Substitutions in a minibinder designed against FitB

The target is the probable ribonuclease FitB from Pseudomonadota.

Target sequence: MYRYLFDTNIVSELYKLRNDKMDVNVRQWLRGVNPSQTNISCITLSEIKTGILLKARKDKEQSDRLNDWFENNVLKAYQTKAFVVNNDIALLASEYHIPNKMDLNDAYIAATAKYHNLILVTRNTKDFIRCDVRLFNPFETA

Starting binder sequence: SPDDDDAEGNPKTEGGREYIQFMITTFTQRIAPLKVKAAELKAAGDTEGFRKAYAKLQTSKEQLAKYQAL

The predicted pose of the binder on its target:
């Protein structure tokens, strides 16, 4: 049974599923996925909350709706199973900055997937090619 | 849009029903493992661990009931 680590884009697609707006390829793939296979990083929780807080500067009403979903859905579904960044993950993530520095959050997410033997589910597999982690892009048909 | 405000999913759409079922399955699958974990922690005398596991169990039951009512 595969175990998946969702990045922020994939969690955002779950938000869209609520109202039948999820990408058709992601939705078809998700139908074959048991929720027990799905995981997130604590970094992903931070990224989602940060995006909501930034949104409040431009659209308070939408930010409040997103925060309600975050508090009552994302956190309740994932907060107790979200992976923390431990010392081993932090040190592994440091290696990903050689030969070229990558996005700090992406390095932690990739290291989390590598450390726990998870398939990293992301739209941007090219960003992770050097991380020697199993990758899957559900936005592509094949 | 009023439909975009449904944190629990819109049961009038196929995608909304799929989201609701995803959440039902999510919380259903946590109940038995959390019961086992809470019992083990109580038997070990780990009061703080038991309290945390029991709270997670209650949250899972509450969320399951919420989504099942949609």

All structures and effects on binding are computed by a structure prediction model rather than measured.

(1) The first variant changes D to P at position 4 of the binder, a loop aspartate that forms a backbone hydrogen bond to target R18 and a salt bridge with target K21. Predicted affinity is far lower, and the starting design remains the parent sequence. The model cannot place the variant reliably. Proline removes the charge and may force an unsuitable backbone shape.

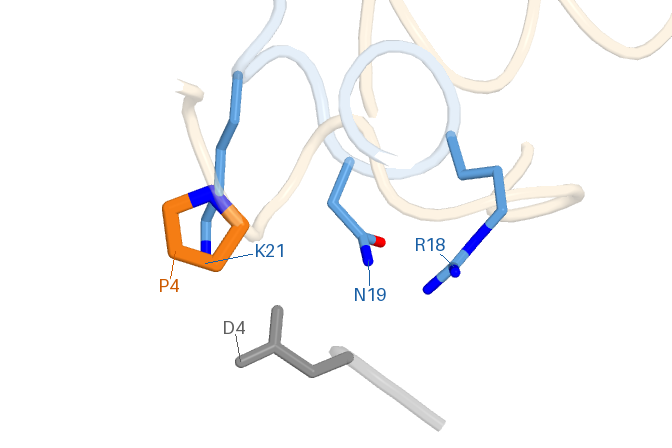
D to P at position 4, overlaid on the parent pose near target R18, N19 and K21, with the old side chain gray, the new one orange and target residues blue. Throughout, dashed lines are the polar contacts of just the one model drawn; only those that persist from model to model count as bonds in the text.

(2) D to N at position 3 is combined with D to G at position 5. In this loop, the D3 backbone hydrogen-bonds to target N19, and D5 forms a salt bridge with target R65. The variant ranks worse and is dropped. Its binding mode is uncertain, but lost negative charge beside a basic surface, or added flexibility, could be responsible.

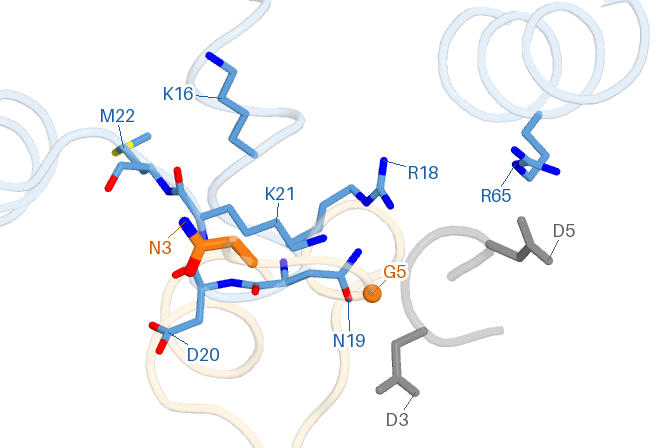
D to N at position 3 and D to G at position 5, overlaid on the parent pose near target N19 and R65.

(3) A to E at position 7 alters a loop residue whose backbone hydrogen-bonds to target N73. The ranking is essentially unchanged, so the parent sequence stays. Glutamate keeps that bond and rests against target W69, to no evident benefit.

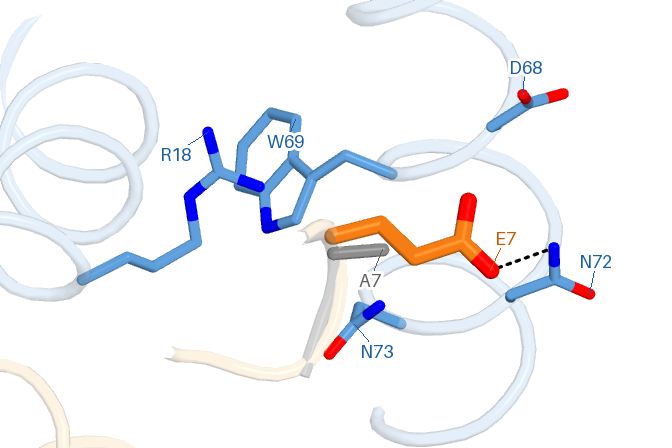
A to E at position 7, with target W69 and N73.

(4) This variant carries D to W at position 4 and F to Y at position 22. D4 engages target R18 and K21, while F22, in helix 1, lies against target L30 and P35. It scores below the parent sequence and is discarded. No dependable pose emerges. The cost could come from losing the loop charge or from bringing a hydroxyl into a nonpolar patch.

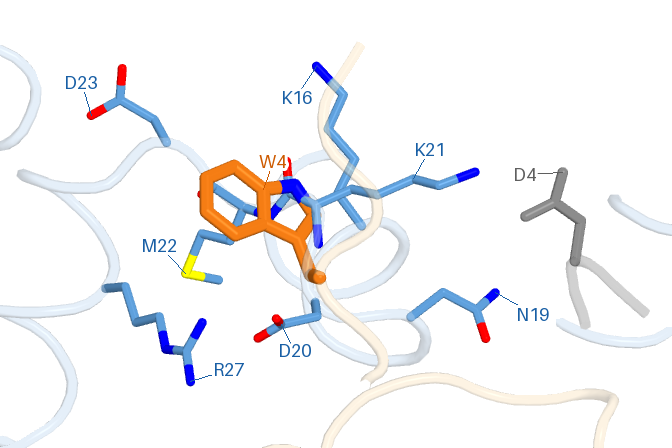
D to W at position 4, overlaid on the parent pose near target N19 and K21.

(5) D to E at position 6, in the loop, accompanies G to R at position 15, early in helix 1. The original residues make backbone hydrogen bonds to target R18 and D20, respectively. The pair ranks far worse and is rejected. Its placement is unresolved. Arginine may obstruct the close approach that glycine allows, although the two effects cannot be separated.

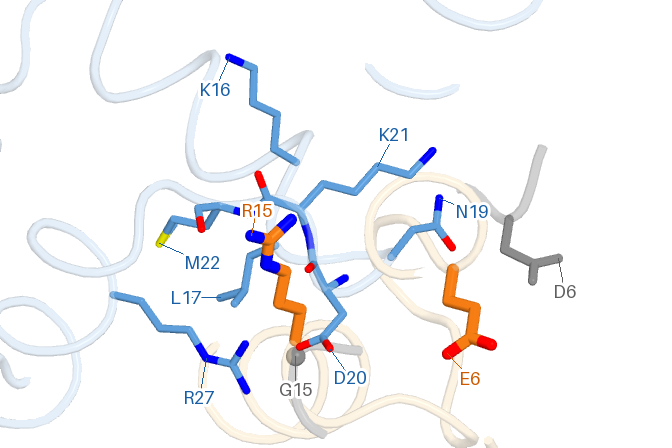
D to E at position 6 and G to R at position 15, overlaid on the parent pose near target L17 and D20.

(6) G to P at position 9 replaces a loop glycine that only grazes target R18. Predicted affinity is higher, and the variant becomes the parent sequence. Proline packs against target R18 and probably stiffens the loop in a suitable shape. This appears to outweigh the loss of the D4 backbone bond to target R18 and the D5 contacts with target R65.

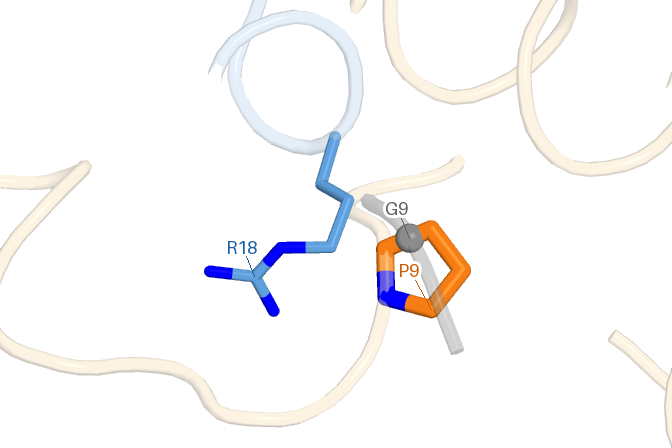
G to P at position 9, with target R18.

(7) In helix 1, F to H at position 27 changes a ring lying against target K76 and A77. The variant scores about level with the parent sequence and is not kept. Histidine makes little contact with either residue, and binder K56 leaves target T80. New contacts from binder T26 to target A77 and binder R30 to target T80 may compensate.

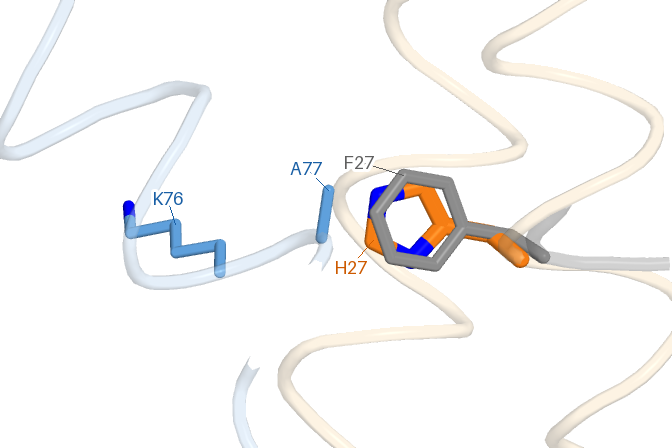
F to H at position 27, with target K76 and A77.

(8) D to S at position 4 is paired with T to L at position 26. Loop residue D4 now only brushes target R65, and T26 in helix 1 scarcely reaches target P35. Predicted affinity is similar, and neither substitution is retained. Serine lightly touches target R18 and N19, while leucine meets target P35, A77 and Y78. The contacts do not explain why this extra packing brings no gain.

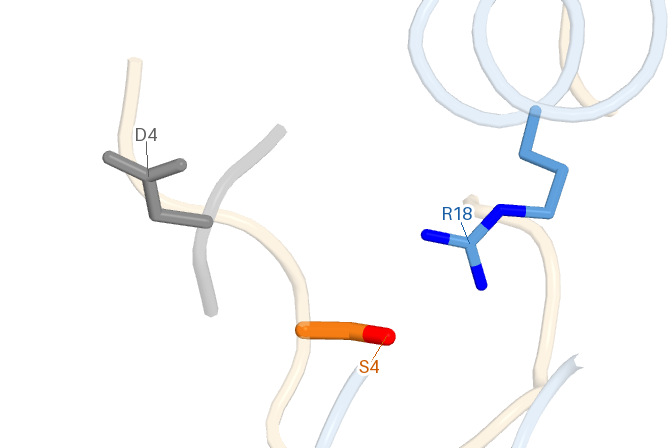
D to S at position 4 near target R18, with the parent binder overlaid on the variant pose.

(9) K to T at position 56 shortens a helix 2 side chain that rests on target T80. The rank hardly moves, leaving the parent sequence in place. Threonine preserves the contact, and binder R30 trades a hydrogen bond to target A77 for one to target T80, apparently an even exchange.

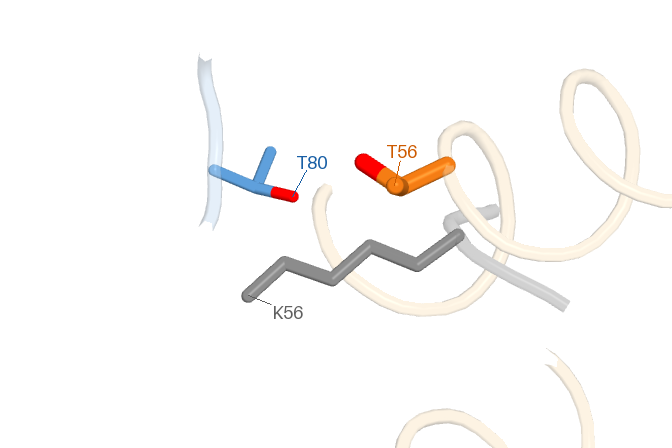
K to T at position 56, with target T80.

(10) E to W at position 18 replaces a helix 1 glutamate that touches target L17 and forms salt bridges with target R27 and R31. The variant scores far below the parent sequence and is dropped. Tryptophan contacts target L14, L17 and L30 and hydrogen-bonds to the L30 backbone. This probably cannot repay the lost salt bridges, especially as binder P9, F22 and Q29 also lose contacts.

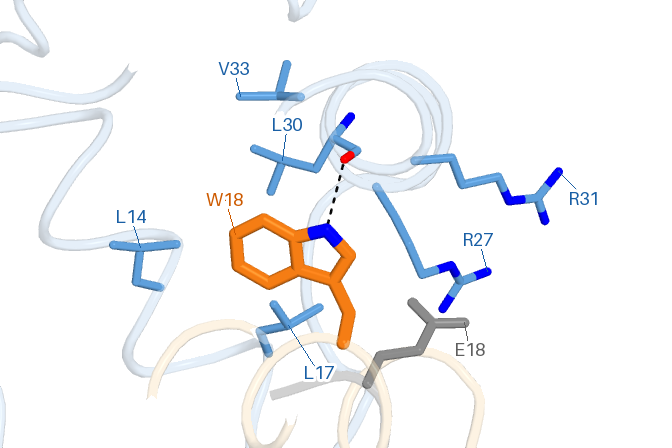
E to W at position 18, with target L14, L17, R27, L30 and R31.

(11) F to W at position 22 enlarges the ring that sits on target L30 and P35. Predicted affinity is about the same, and phenylalanine stays. Tryptophan keeps those contacts and extends to target V33 and T38, suggesting that the patch accommodates a larger ring without needing one.

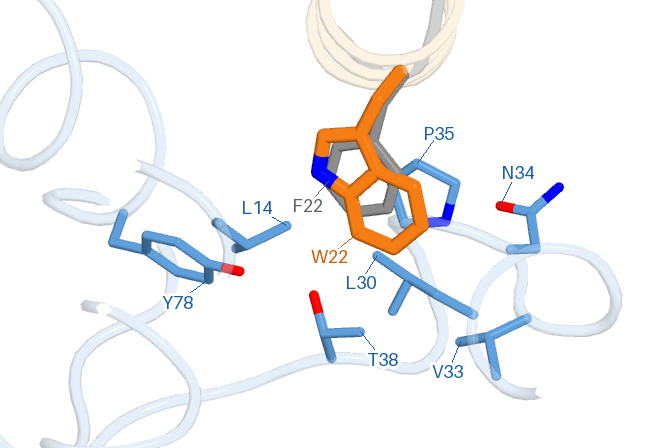
F to W at position 22, with target L30, V33, P35 and T38.

(12) T to D at position 59 affects a helix 2 residue in marginal contact with target K76. The variant ranks alongside the parent sequence and is not adopted. Aspartate lies more fully against the lysine but forms no salt bridge, which may be why the charge adds little.

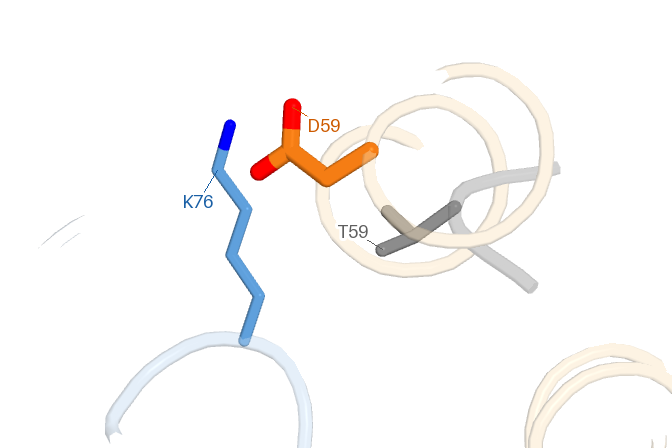
T to D at position 59, with target K76.

(13) R to Q at position 30 replaces a helix 1 arginine that hydrogen-bonds to the backbone of target K76 and A77 and sits near the positive charge of target K81. The variant ranks better and becomes the parent sequence. Glutamine keeps the bond to target A77, adds one to Q79 and touches T80. Binder L34 and K56 also gain contacts with target T80 and Q79, respectively. These interactions probably matter beyond relief of repulsion, since variants 9 and 12 also separate the like charges without benefit.

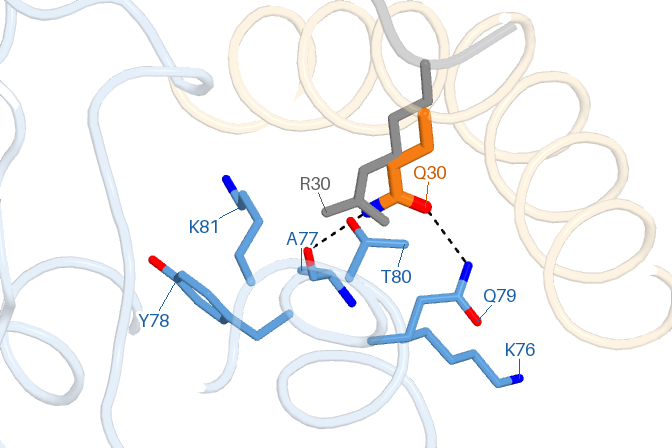
R to Q at position 30, with target A77, Q79, T80 and K81.

(14) T to Y at position 13 comes with Q to Y at position 63. Loop residue T13 contacts target D20, and Q63 in helix 2 contacts target K76. Predicted affinity is lower, so both are discarded. Y63 keeps its contact and adds a hydrogen bond to target N72, but Y13 hardly engages target D20, and binder G16 loses its backbone bond to target L17. Disturbance at the start of helix 1 is a plausible cause.

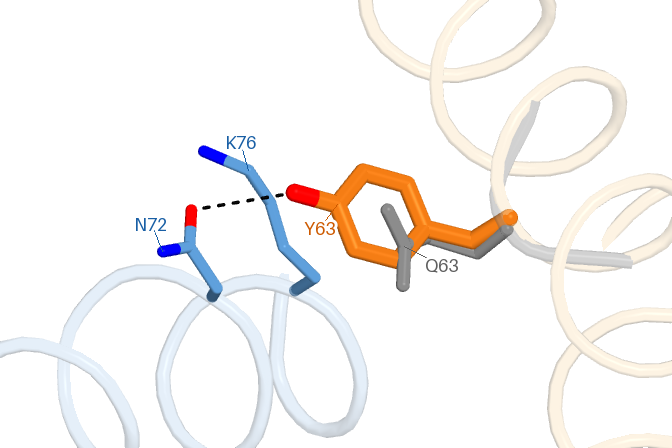
Q to Y at position 63, with target N72 and K76.

(15) E to Y at position 14 changes a helix 1 glutamate that forms salt bridges with target R27 and R31. This variant ranks far worse and is not kept. The model finds no reliable arrangement for it. A neutral ring presumably cannot replace the acid's attraction to these arginines.

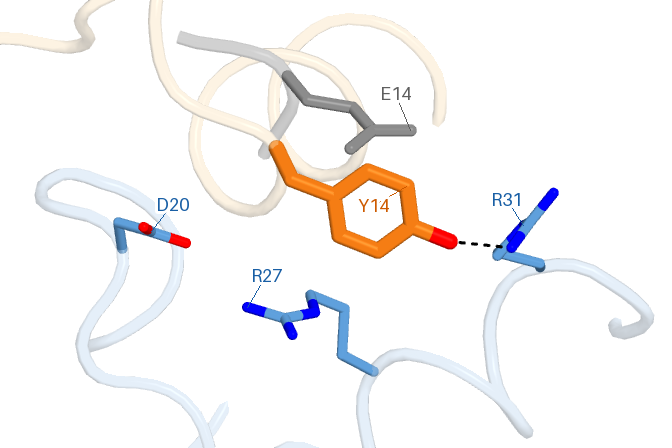
E to Y at position 14, with target D20, R27 and R31.

(16) Helix 1 receives Y to F at position 19 and Q to D at position 30. Y19 lies against target L14, L17 and R18 and hydrogen-bonds to target N73, while Q30 engages target A77, Q79 and T80. The variant scores above the parent sequence and replaces it. Phenylalanine contacts target Y15, L17 and R18, and aspartate hydrogen-bonds to target Q79 and T80. The hydroxyl seems dispensable, and an acid may suit the vicinity of target K81, but neither substitution can be credited alone.

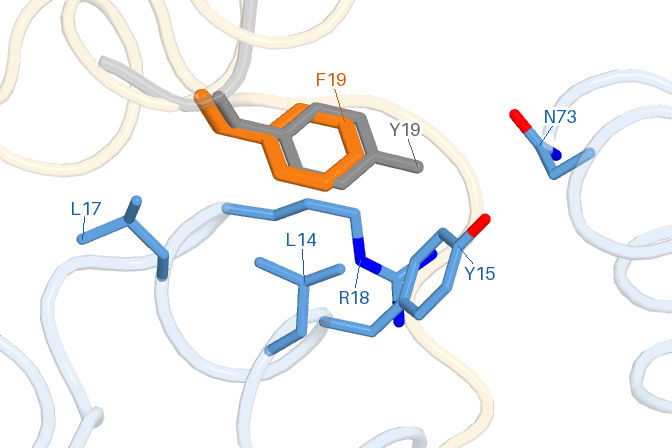
Y to F at position 19, with target L14, Y15, L17, R18 and N73.

(17) D to L at position 5 is combined with D to L at position 30. In the parent sequence, D5 again forms a salt bridge with target R65, and D30 bonds to target Q79 and T80. Predicted affinity is lower, and both aspartates stay. L5 settles against target S12, L66 and W69, L30 touches target K81, and binder K56 and T59 lose contacts with target Q79. The new packing probably fails to offset the lost polar interactions.

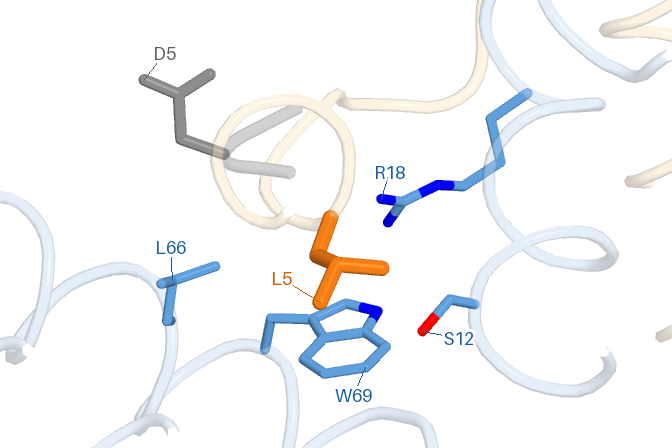
D to L at position 5 near target S12, L66 and W69, with the parent binder overlaid on the variant pose.

(18) F to L at position 22 accompanies M to V at position 23. F22 covers target L14, L30 and P35, and M23 contacts target A77. The pair scores far below the parent sequence and is rejected. Its pose is uncertain. Smaller side chains may leave the nonpolar surface poorly covered, and valine is also less favorable in a helix.

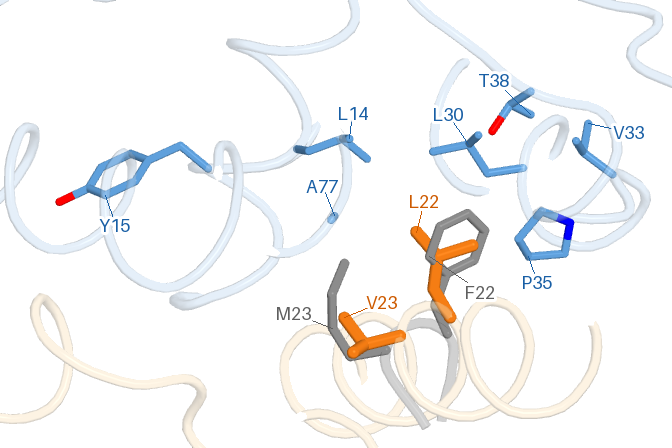
F to L at position 22 and M to V at position 23, with target L14, L30, P35 and A77.

(19) N to D at position 10 is paired with F to H at position 22. Loop residue N10 shares a backbone-to-backbone hydrogen bond with target R18, and F22 sits on target L14, L30 and P35. Predicted affinity is far lower, and the parent sequence stands. The binder cannot be placed with confidence. Histidine may be too small and polar for this patch, though the loop substitution could contribute.

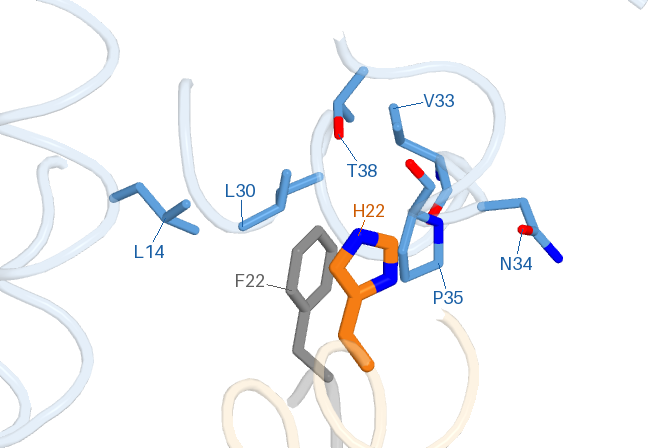
F to H at position 22, overlaid on the parent pose near target L14, L30 and P35.

Variant 16 is the best design overall and ranks far better than the start, with a confidently predicted interface. It carries G to P at position 9, Y to F at position 19 and R to D at position 30.

Final binder sequence: SPDDDDAEPNPKTEGGREFIQFMITTFTQDIAPLKVKAAELKAAGDTEGFRKAYAKLQTSKEQLAKYQAL

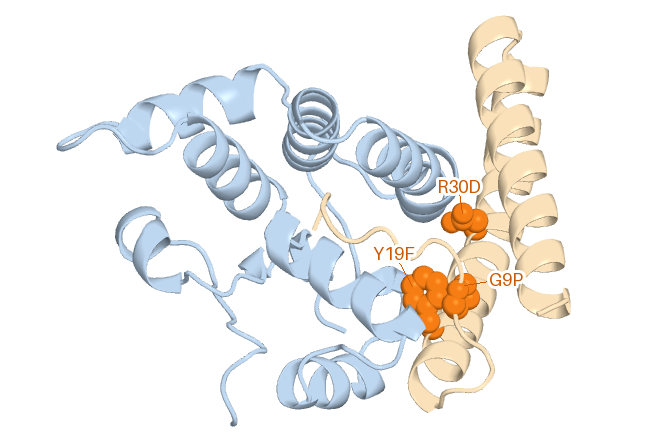
The final complex, with the target pale blue, the binder pale orange and side chains that differ from the start as orange spheres.

The predictions favor an interface carried by helix 1 and the loop before it. On the helix, they favor glutamates at positions 14 and 18 facing target R27 and R31, and a large aromatic residue, F or W, at position 22 against target L30 and P35. Position 30 prefers a hydrogen-bonding side chain without positive charge near target Q79 to K81. The best combination has aspartate there and phenylalanine at position 19, against target Y15, L17 and R18.

In the loop, the predictions favor proline at position 9 beside target R18, with the neighboring backbone hydrogen bonds preserved. They disfavor proline at position 4 and aromatic replacements for the acids at positions 14 and 18. Paired substitutions suggest, less firmly, avoiding bulk at position 15, smaller residues at positions 22 and 23, and leucines at positions 5 and 30. Additional packing alone does not reliably raise predicted affinity, particularly when it displaces salt bridges or hydrogen bonds.